Designing a nanobody against human Cyclin-T2

Our target was the N-terminal cyclin domain of human Cyclin-T2: FFTREQLENTPSRRCGVEADKELSCRQQAANLIQEMGQRLNVSQLTINTAIVYMHRFYMHHSFTKFNKNIISSTALFLAAKVEEQARKLEHVIKVAHACLHPLEPLLDTKCDAYLQQTQELVILETIMLQTLGFEI

We started from this nanobody, numbered sequentially like the target: EVKLVESGGGLVQPGGSLRLSCAASGGISSLDIVGWYRQTPGKQRDLVADIRLLGRLNYGDSVKGRFTISRDNTKNTVYLQMNSLKPEDTAVYYCARVDFGNTEDDFTVDKYWGQGTQVTVSS

This is the structural model for those sequences.
């Protein structure tokens, strides 16, 4: 993946994120991807691909600029398509919400908040594709 | 039918301990999220602790180091050991379970709550 030196000079570090905080954010994102992927019944290969996409994304972007929870969902959505285990965007958004907010009512797919999340995820997928340089 | 039955609540002095139990009918899957939440009057339910995938434990900030969540899969029971209790811990404690249903074309999330058990930490 990345050298130790590359991991010590990330955009998050340059934005003032301490090394232990960045490691924690990376672990939290990886844990979330694992939870979502298993609950969507994608393969471990797909989950691992999504985790790699998340790590590569944050070698080019800071956690202070891109929310780790949304990027985790985006990475899983993209990885599932790449590994020929596509899942509906609705299901990715629902599982993310359930994993992050188990106390809250289920997200209503007919409300404006849901529509905004779908639009945001599509935009972030485009940014992720551009960041990773070749995965279309 | 999924039922969650809490027990173990009661009145305790500050500094005391209680152990809450939640018996779950129908078994608990490794994919389920199970945990304890609490509610004081006029406030929303707050996370106390839950058990995540692969047994990862998650605690609310105000209870870290004092409370311990565990589960016994042979008894389908979730426990909350509450030590060093404070008056601020006074609340109704709810057991909760989040189940996931998944097929390639259908995905569901179902939430189940117990009836709640009162914990009162006096003066």
């Amino acid at each position: 993946f990345f050298t130790r030196e590359q991991l010590e000079n990330t955009p998050s570090r340059r934005c003032g994120v301490e090394a232990d905080k960045e490691l924690s954010c990376r672990q939290q994102a990886a844990n979330l991807i694992q939870e979502m992927g298993q609950r969507l019944n994608v393969s471990q290969l797909t989950i691992n691909t999504a985790i790699v996409y998340m790590h590569r994304f944050y070698m080019h972007h800071s956690f202070t600029k891109f929310n780790k929870n949304i990027i985790s969902s985006t990475a899983l959505f993209l990885a599932a398509k790449v590994e020929e285990q596509a899942r509906k965007l609705e299901h990715v958004i629902k599982v993310a919400h359930a994993c992050l907010h188990p106390l809250e009512p289920l997200l209503d797919t007919k409300c404006d908040a849901y529509l905004q999340q779908t639009q945001e995820l599509v935009i972030l997928e485009t940014i992720m594709l551009q960041t990773l340089g070749f995965e279309i | 039918e999924v039922k969650l039955v809490e027990s173990g609540g009661g009145l305790v002095q500050p500094g005391g301990s209680l152990r809450l139990s939640c018996a779950a009918s129908g078994g608990i899957s490794s994919l389920d999220i199970v945990g304890w939440y609490r509610q004081t009057p006029g406030k929303q339910r707050d996370l106390v602790a839950d058990i995540r995938l692969l047994g990862r434990l998650n605690y609310g900030d105000s209870v870290k180091g004092r409370f311990t969540i565990s589960r016994d899969n042979t008894k389908n029971t979730v426990y909350l050991q509450m030590n060093s209790l404070k008056p601020e811990d006074t609340a109704v404690y709810y057991c909760a379970r989040v189940d996931f249903g998944n097929t390639e074309d259908d995905f569901t999330v179902d939430k189940y709550w117990g009836q709640g058990t009162q914990v009162t930490v006096s003066s």

Every structure and binding outcome here is a prediction, with no experimental measurement behind it.

The first design made the substitution N102Y in the binder's CDR3, and the call was that predicted binding went up. The asparagine had hydrogen-bonded to the backbone of target L40. Tyrosine lay against target L40, N41 and R87 and hydrogen-bonded to R87, so it probably helped by combining a broad ring with a polar tip. This became the running best.

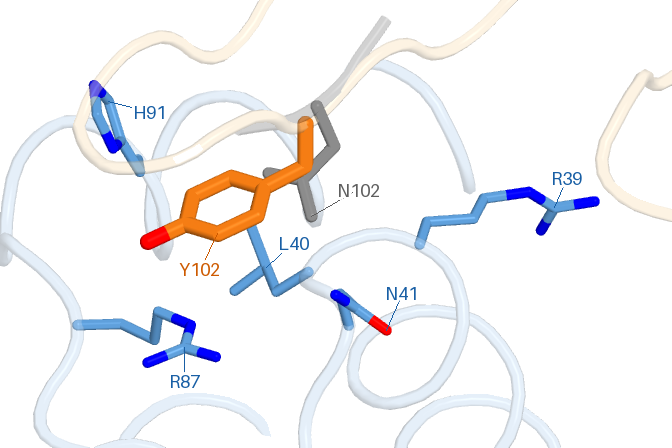
N102Y beside target L40, N41 and R87, with the old side chain gray, the new one orange and target residues blue. Here and below, any dashes link polar atoms that lie close in one sampled model; the description keeps to bonds found in a majority of the models.

Judged against the running best, Y102E+F107Y in CDR3 conferred greatly diminished predicted binding. Binder F107 had nestled among target L40, H91, K94 and V95, but the new complex could not be modelled reliably. Losing the ring at 102 or pushing a hydroxyl into that largely nonpolar patch could each have been responsible.

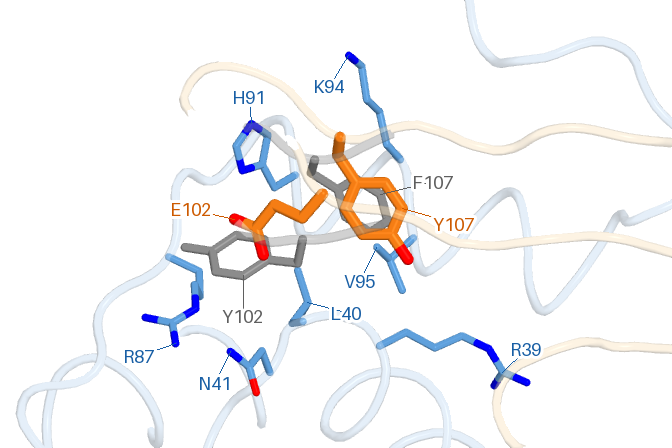
Y102E+F107Y near target L40, R87, H91 and V95.

With R52K+L53W in CDR2, the modelled interaction was severely undermined. Binder R52 had formed a salt bridge with target E35 and a hydrogen bond to the C99 backbone, while binder L53 rested on target Q34, E35 and Q38. No dependable pose emerged. Perhaps lysine could not span both partners, or tryptophan was too bulky.

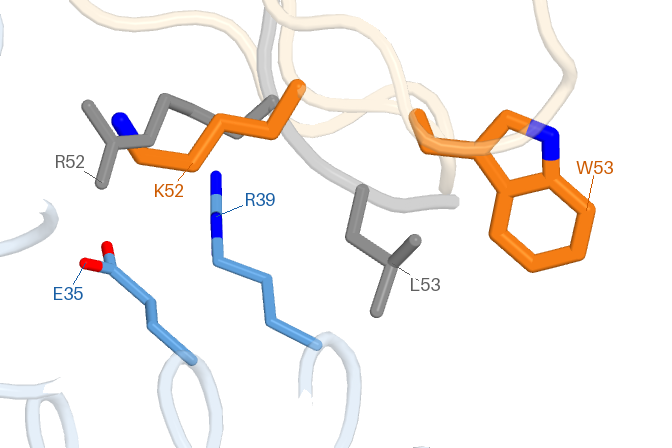
R52K+L53W near target E35 and R39, with the old binder laid onto the new pose.

L53V+K111R, compared with the running best, was predicted to enhance affinity greatly. In CDR2, the smaller valine still touched target E35 and Q38. In CDR3, arginine kept lysine's hydrogen bonds to the backbone of target P102 and E104 and added contact with L103. Binder R52, L54 and F107 also gained packing against target E35, Q34 and L106, respectively. That suggested a closer fit overall, though neither substitution could be credited alone. Both were carried forward.

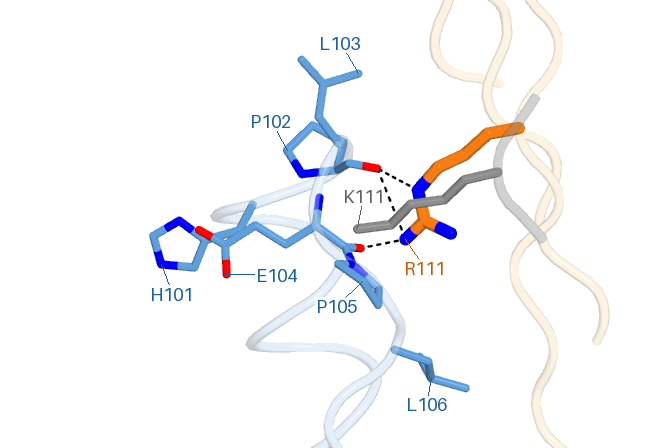
K111R beside target P102, L103 and E104.

Relative to the running best, L31N+E104P was expected to bind slightly better. In CDR1, asparagine kept leucine's contact with target Q38 and its backbone hydrogen bond to R39, and added a hydrogen bond to Q38. In CDR3, proline preserved a backbone hydrogen bond to target K88 and may have stiffened the loop. The pair joined the running best.

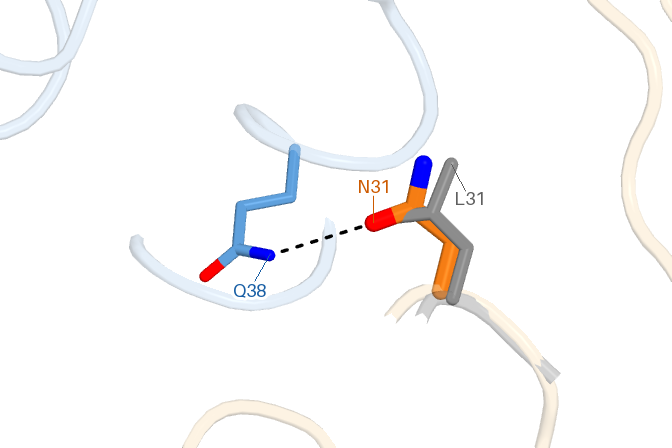
L31N beside target Q38.

For F100M+Y102W in CDR3, predicted binding was slightly down. Methionine kept phenylalanine's contact with target R39 and reached A98 and C99. Tryptophan covered tyrosine's partners plus target H91, and hydrogen-bonded to H91 instead of R87. Meanwhile, binder I33 and R52 lost packing on target P102 and E35, so local gains may have been paid for elsewhere.

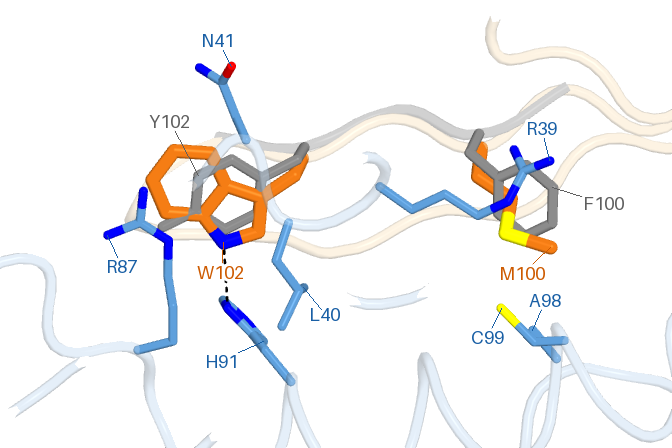
F100M+Y102W near target R39, R87, H91, A98 and C99.

N31H in the binder's CDR1 conferred diminished predicted binding against the running best. Histidine still touched target Q38 and kept the backbone bond to R39, but the hydrogen bond to Q38 disappeared, as did the one from binder P104 to target K88. The ring may have suited this spot less well than a compact amide.

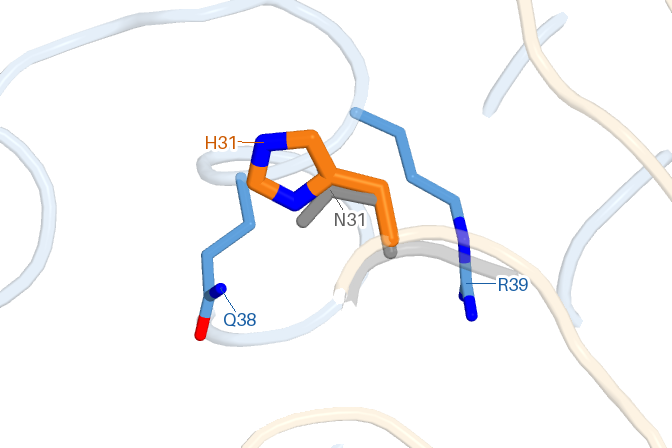
N31H beside target Q38 and R39.

With L54N+G55D in CDR2, the computed interaction was essentially undisturbed, and the running best stayed. Position 54 traded packing on target Q34 for a hydrogen bond to Q38, while 55 made no lasting contact in either form. The same hydrogen bonds lost with N31H vanished here too, so their loss alone probably did not explain that earlier decline.

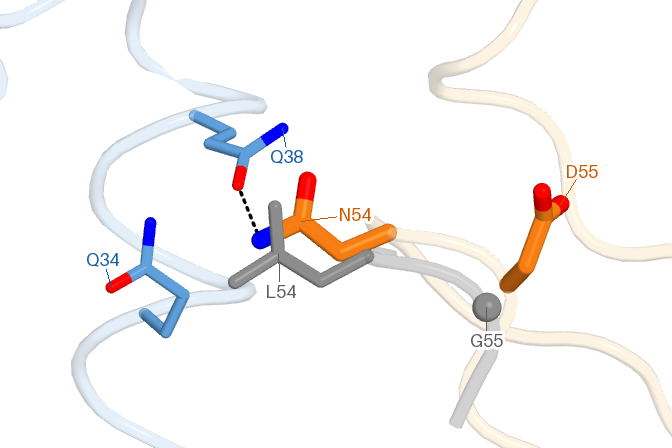
L54N+G55D near target Q34 and Q38.

I33L in CDR1 was predicted to reduce affinity compared with the running best. Isoleucine had touched both target R39 and P102, whereas leucine reached only P102. Binder N31 also lost its hydrogen bond to target Q38, and binder R52 its packing on target E35. These side chains are equally large and both nonpolar, so the position of the branch probably mattered.

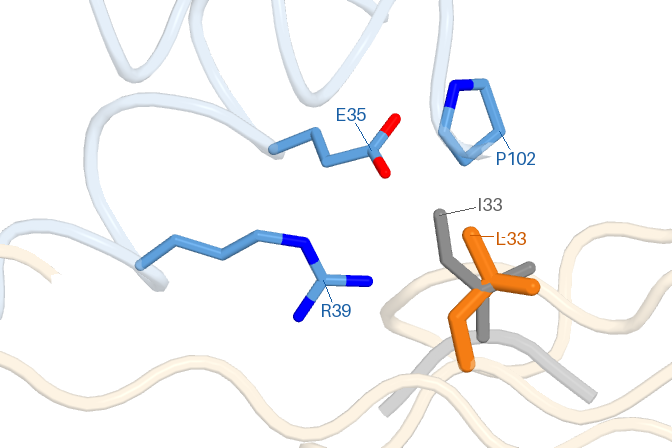
I33L among target E35, R39 and P102.

Relative to the running best, I33D+P104D was expected to bind far worse. Binder D33 replaced isoleucine's packing with a salt bridge to target R39, and binder N31 lost its hydrogen bonds to target Q38 and R39. In CDR3, D104 let go of target K88, although binder D105 formed a salt bridge with it. The new charge pairs apparently could not repay the lost fit.

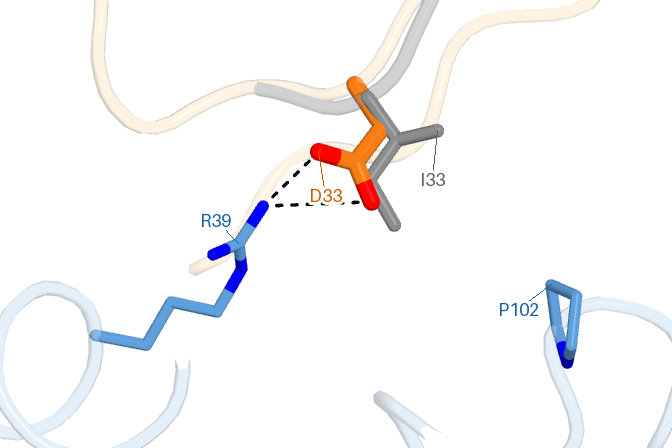
I33D beside target R39 and P102.

The call for R56Y+Y102Q was that predicted binding fell sharply. In CDR2, tyrosine kept arginine's contact with target N31 and added Q34. Glutamine at 102, however, only grazed target R39, L40 and H91, giving up the ring's packing and its bond to R87. Binder F107 also slipped off target L40. The missing ring seemed the likelier cause, though it was not tested alone.

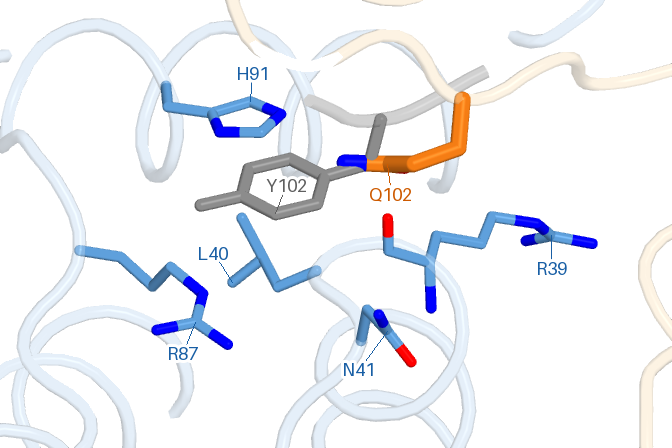
Y102Q near target L40, N41, R87 and H91.

Judged against the running best, I28T+L54R conferred no real change in predicted binding and was not kept. Position 28 in CDR1 had no stable target contact before or after. Arginine at 54 preserved leucine's packing on target Q34 and added a hydrogen bond to Q44, again suggesting a tolerant position.

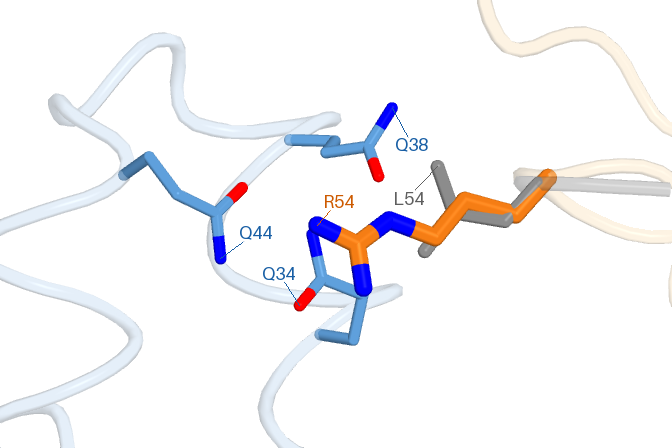
L54R near target Q34, Q38 and Q44.

Due to I33T+R56N, the modelled interaction was badly undermined. Threonine hydrogen-bonded to target R39 but gave up isoleucine's packing on R39 and P102, and the shorter asparagine at 56 only brushed target N31. As with aspartate, a polar contact at 33 seemed a poor exchange for nonpolar fit, although position 56 may have contributed.

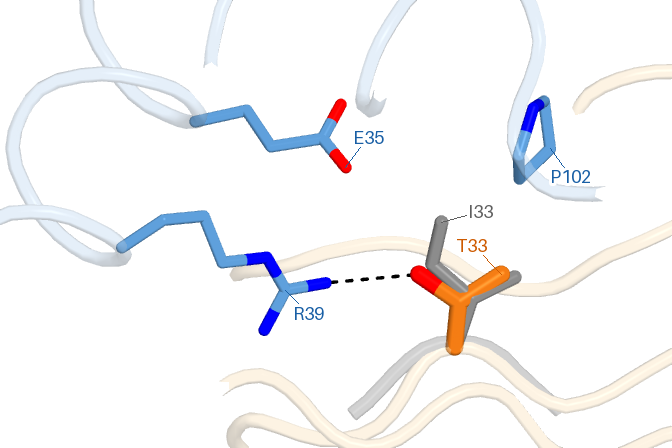
I33T among target E35, R39 and P102.

T103N+P104D in CDR3 was predicted to roughly preserve affinity, leaving the running best in place. Both residues at 103 skimmed target H91, while aspartate at 104 lost the backbone bond to target K88 and made only glancing contact. This stretch seemed forgiving, which pointed to I33D as the main problem in I33D+P104D.

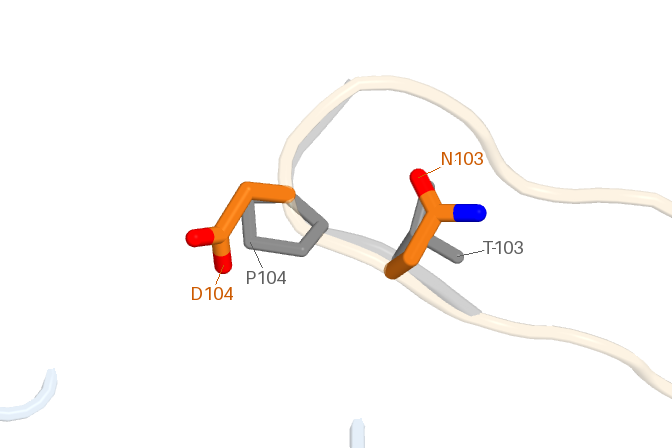
T103N+P104D, with no target residue close enough to draw.

Relative to the running best, D106L+F107I in CDR3 was expected to bind worse. Position 106 hardly met target H91 either way. Phenylalanine at 107 had spanned target L40, H91, K94, V95 and L106, but isoleucine held only H91 and V95. Being hydrophobic was apparently not enough for a patch this wide.

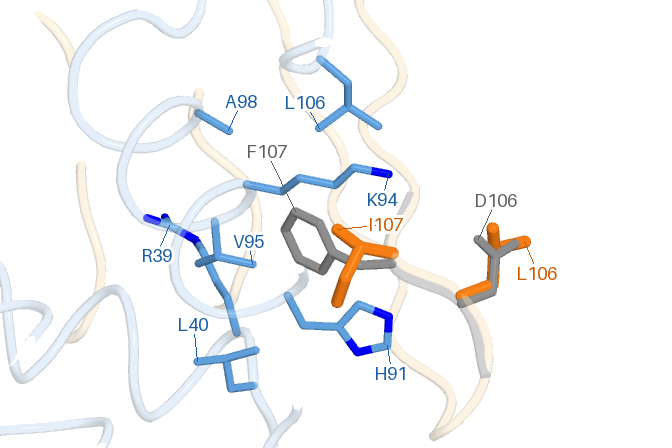
D106L+F107I near target L40, H91, K94, V95 and L106.

For I33M+F107H, predicted binding was far down. The binder could not be placed with any certainty, so the new contacts were unknown. Flexible methionine may have fitted target R39 and P102 less well than isoleucine, and polar histidine may have suited the patch around target L40 and V95 less well than phenylalanine.

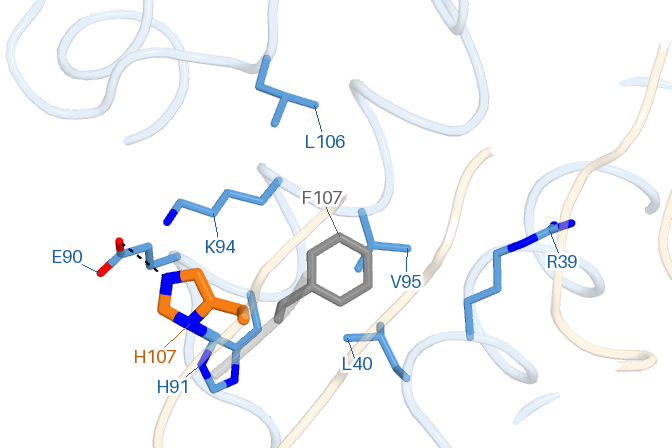
F107H near target L40, H91, K94 and V95.

Judged against the running best, N31W+Y102Q conferred greatly diminished predicted binding. Again there was no trustworthy pose to explain it. A bulky ring had replaced the small amide beside target Q38, and the tyrosine that lay on target L40, N41 and R87 was gone. Either could have been costly.

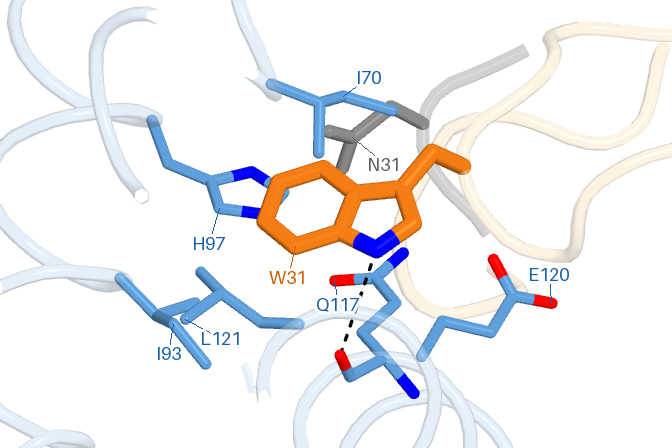
N31W near target I70, I93, H97 and L121, with the old binder laid onto the new pose.

The best design overall carried L31N+L53V+N102Y+E104P+K111R. Its interface was modelled with confidence, and it was predicted to bind far better than the starting nanobody.

Its sequence was: EVKLVESGGGLVQPGGSLRLSCAASGGISSNDIVGWYRQTPGKQRDLVADIRVLGRLNYGDSVKGRFTISRDNTKNTVYLQMNSLKPEDTAVYYCARVDFGYTPDDFTVDRYWGQGTQVTVSS

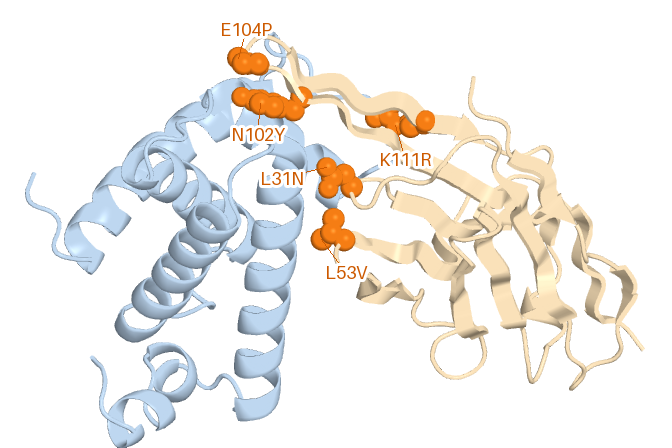
The whole final complex, with the target pale blue, the binder pale orange and the substituted side chains as orange spheres.

So what did this target want from a binder? In CDR3, the predictions favored aromatic rings: tyrosine at 102 against target L40, N41 and R87, and phenylalanine at 107 across the patch around target H91 and V95. In CDR1, they favored isoleucine at 33 against target R39 and P102, and a compact asparagine at 31 beside target Q38. The largest predicted gain came jointly from a small valine at 53, against the target helix bearing E35 and Q38, and arginine at 111, along the target loop from P102 to E104. The best design also retained binder R52, paired with target E35, and the untested framework residues Y37 and W113 on target L103.

The predictions tolerated the changes tried at binder positions 28, 54, 55, 103 and 104. They went against designs with polar or differently shaped residues at 33, rings at 31, glutamate or glutamine at 102, any tested replacement of F107, or R52K+L53W, though most of that evidence came from paired substitutions. Above all, they favored preserving close packing over trading it for a new hydrogen bond or salt bridge.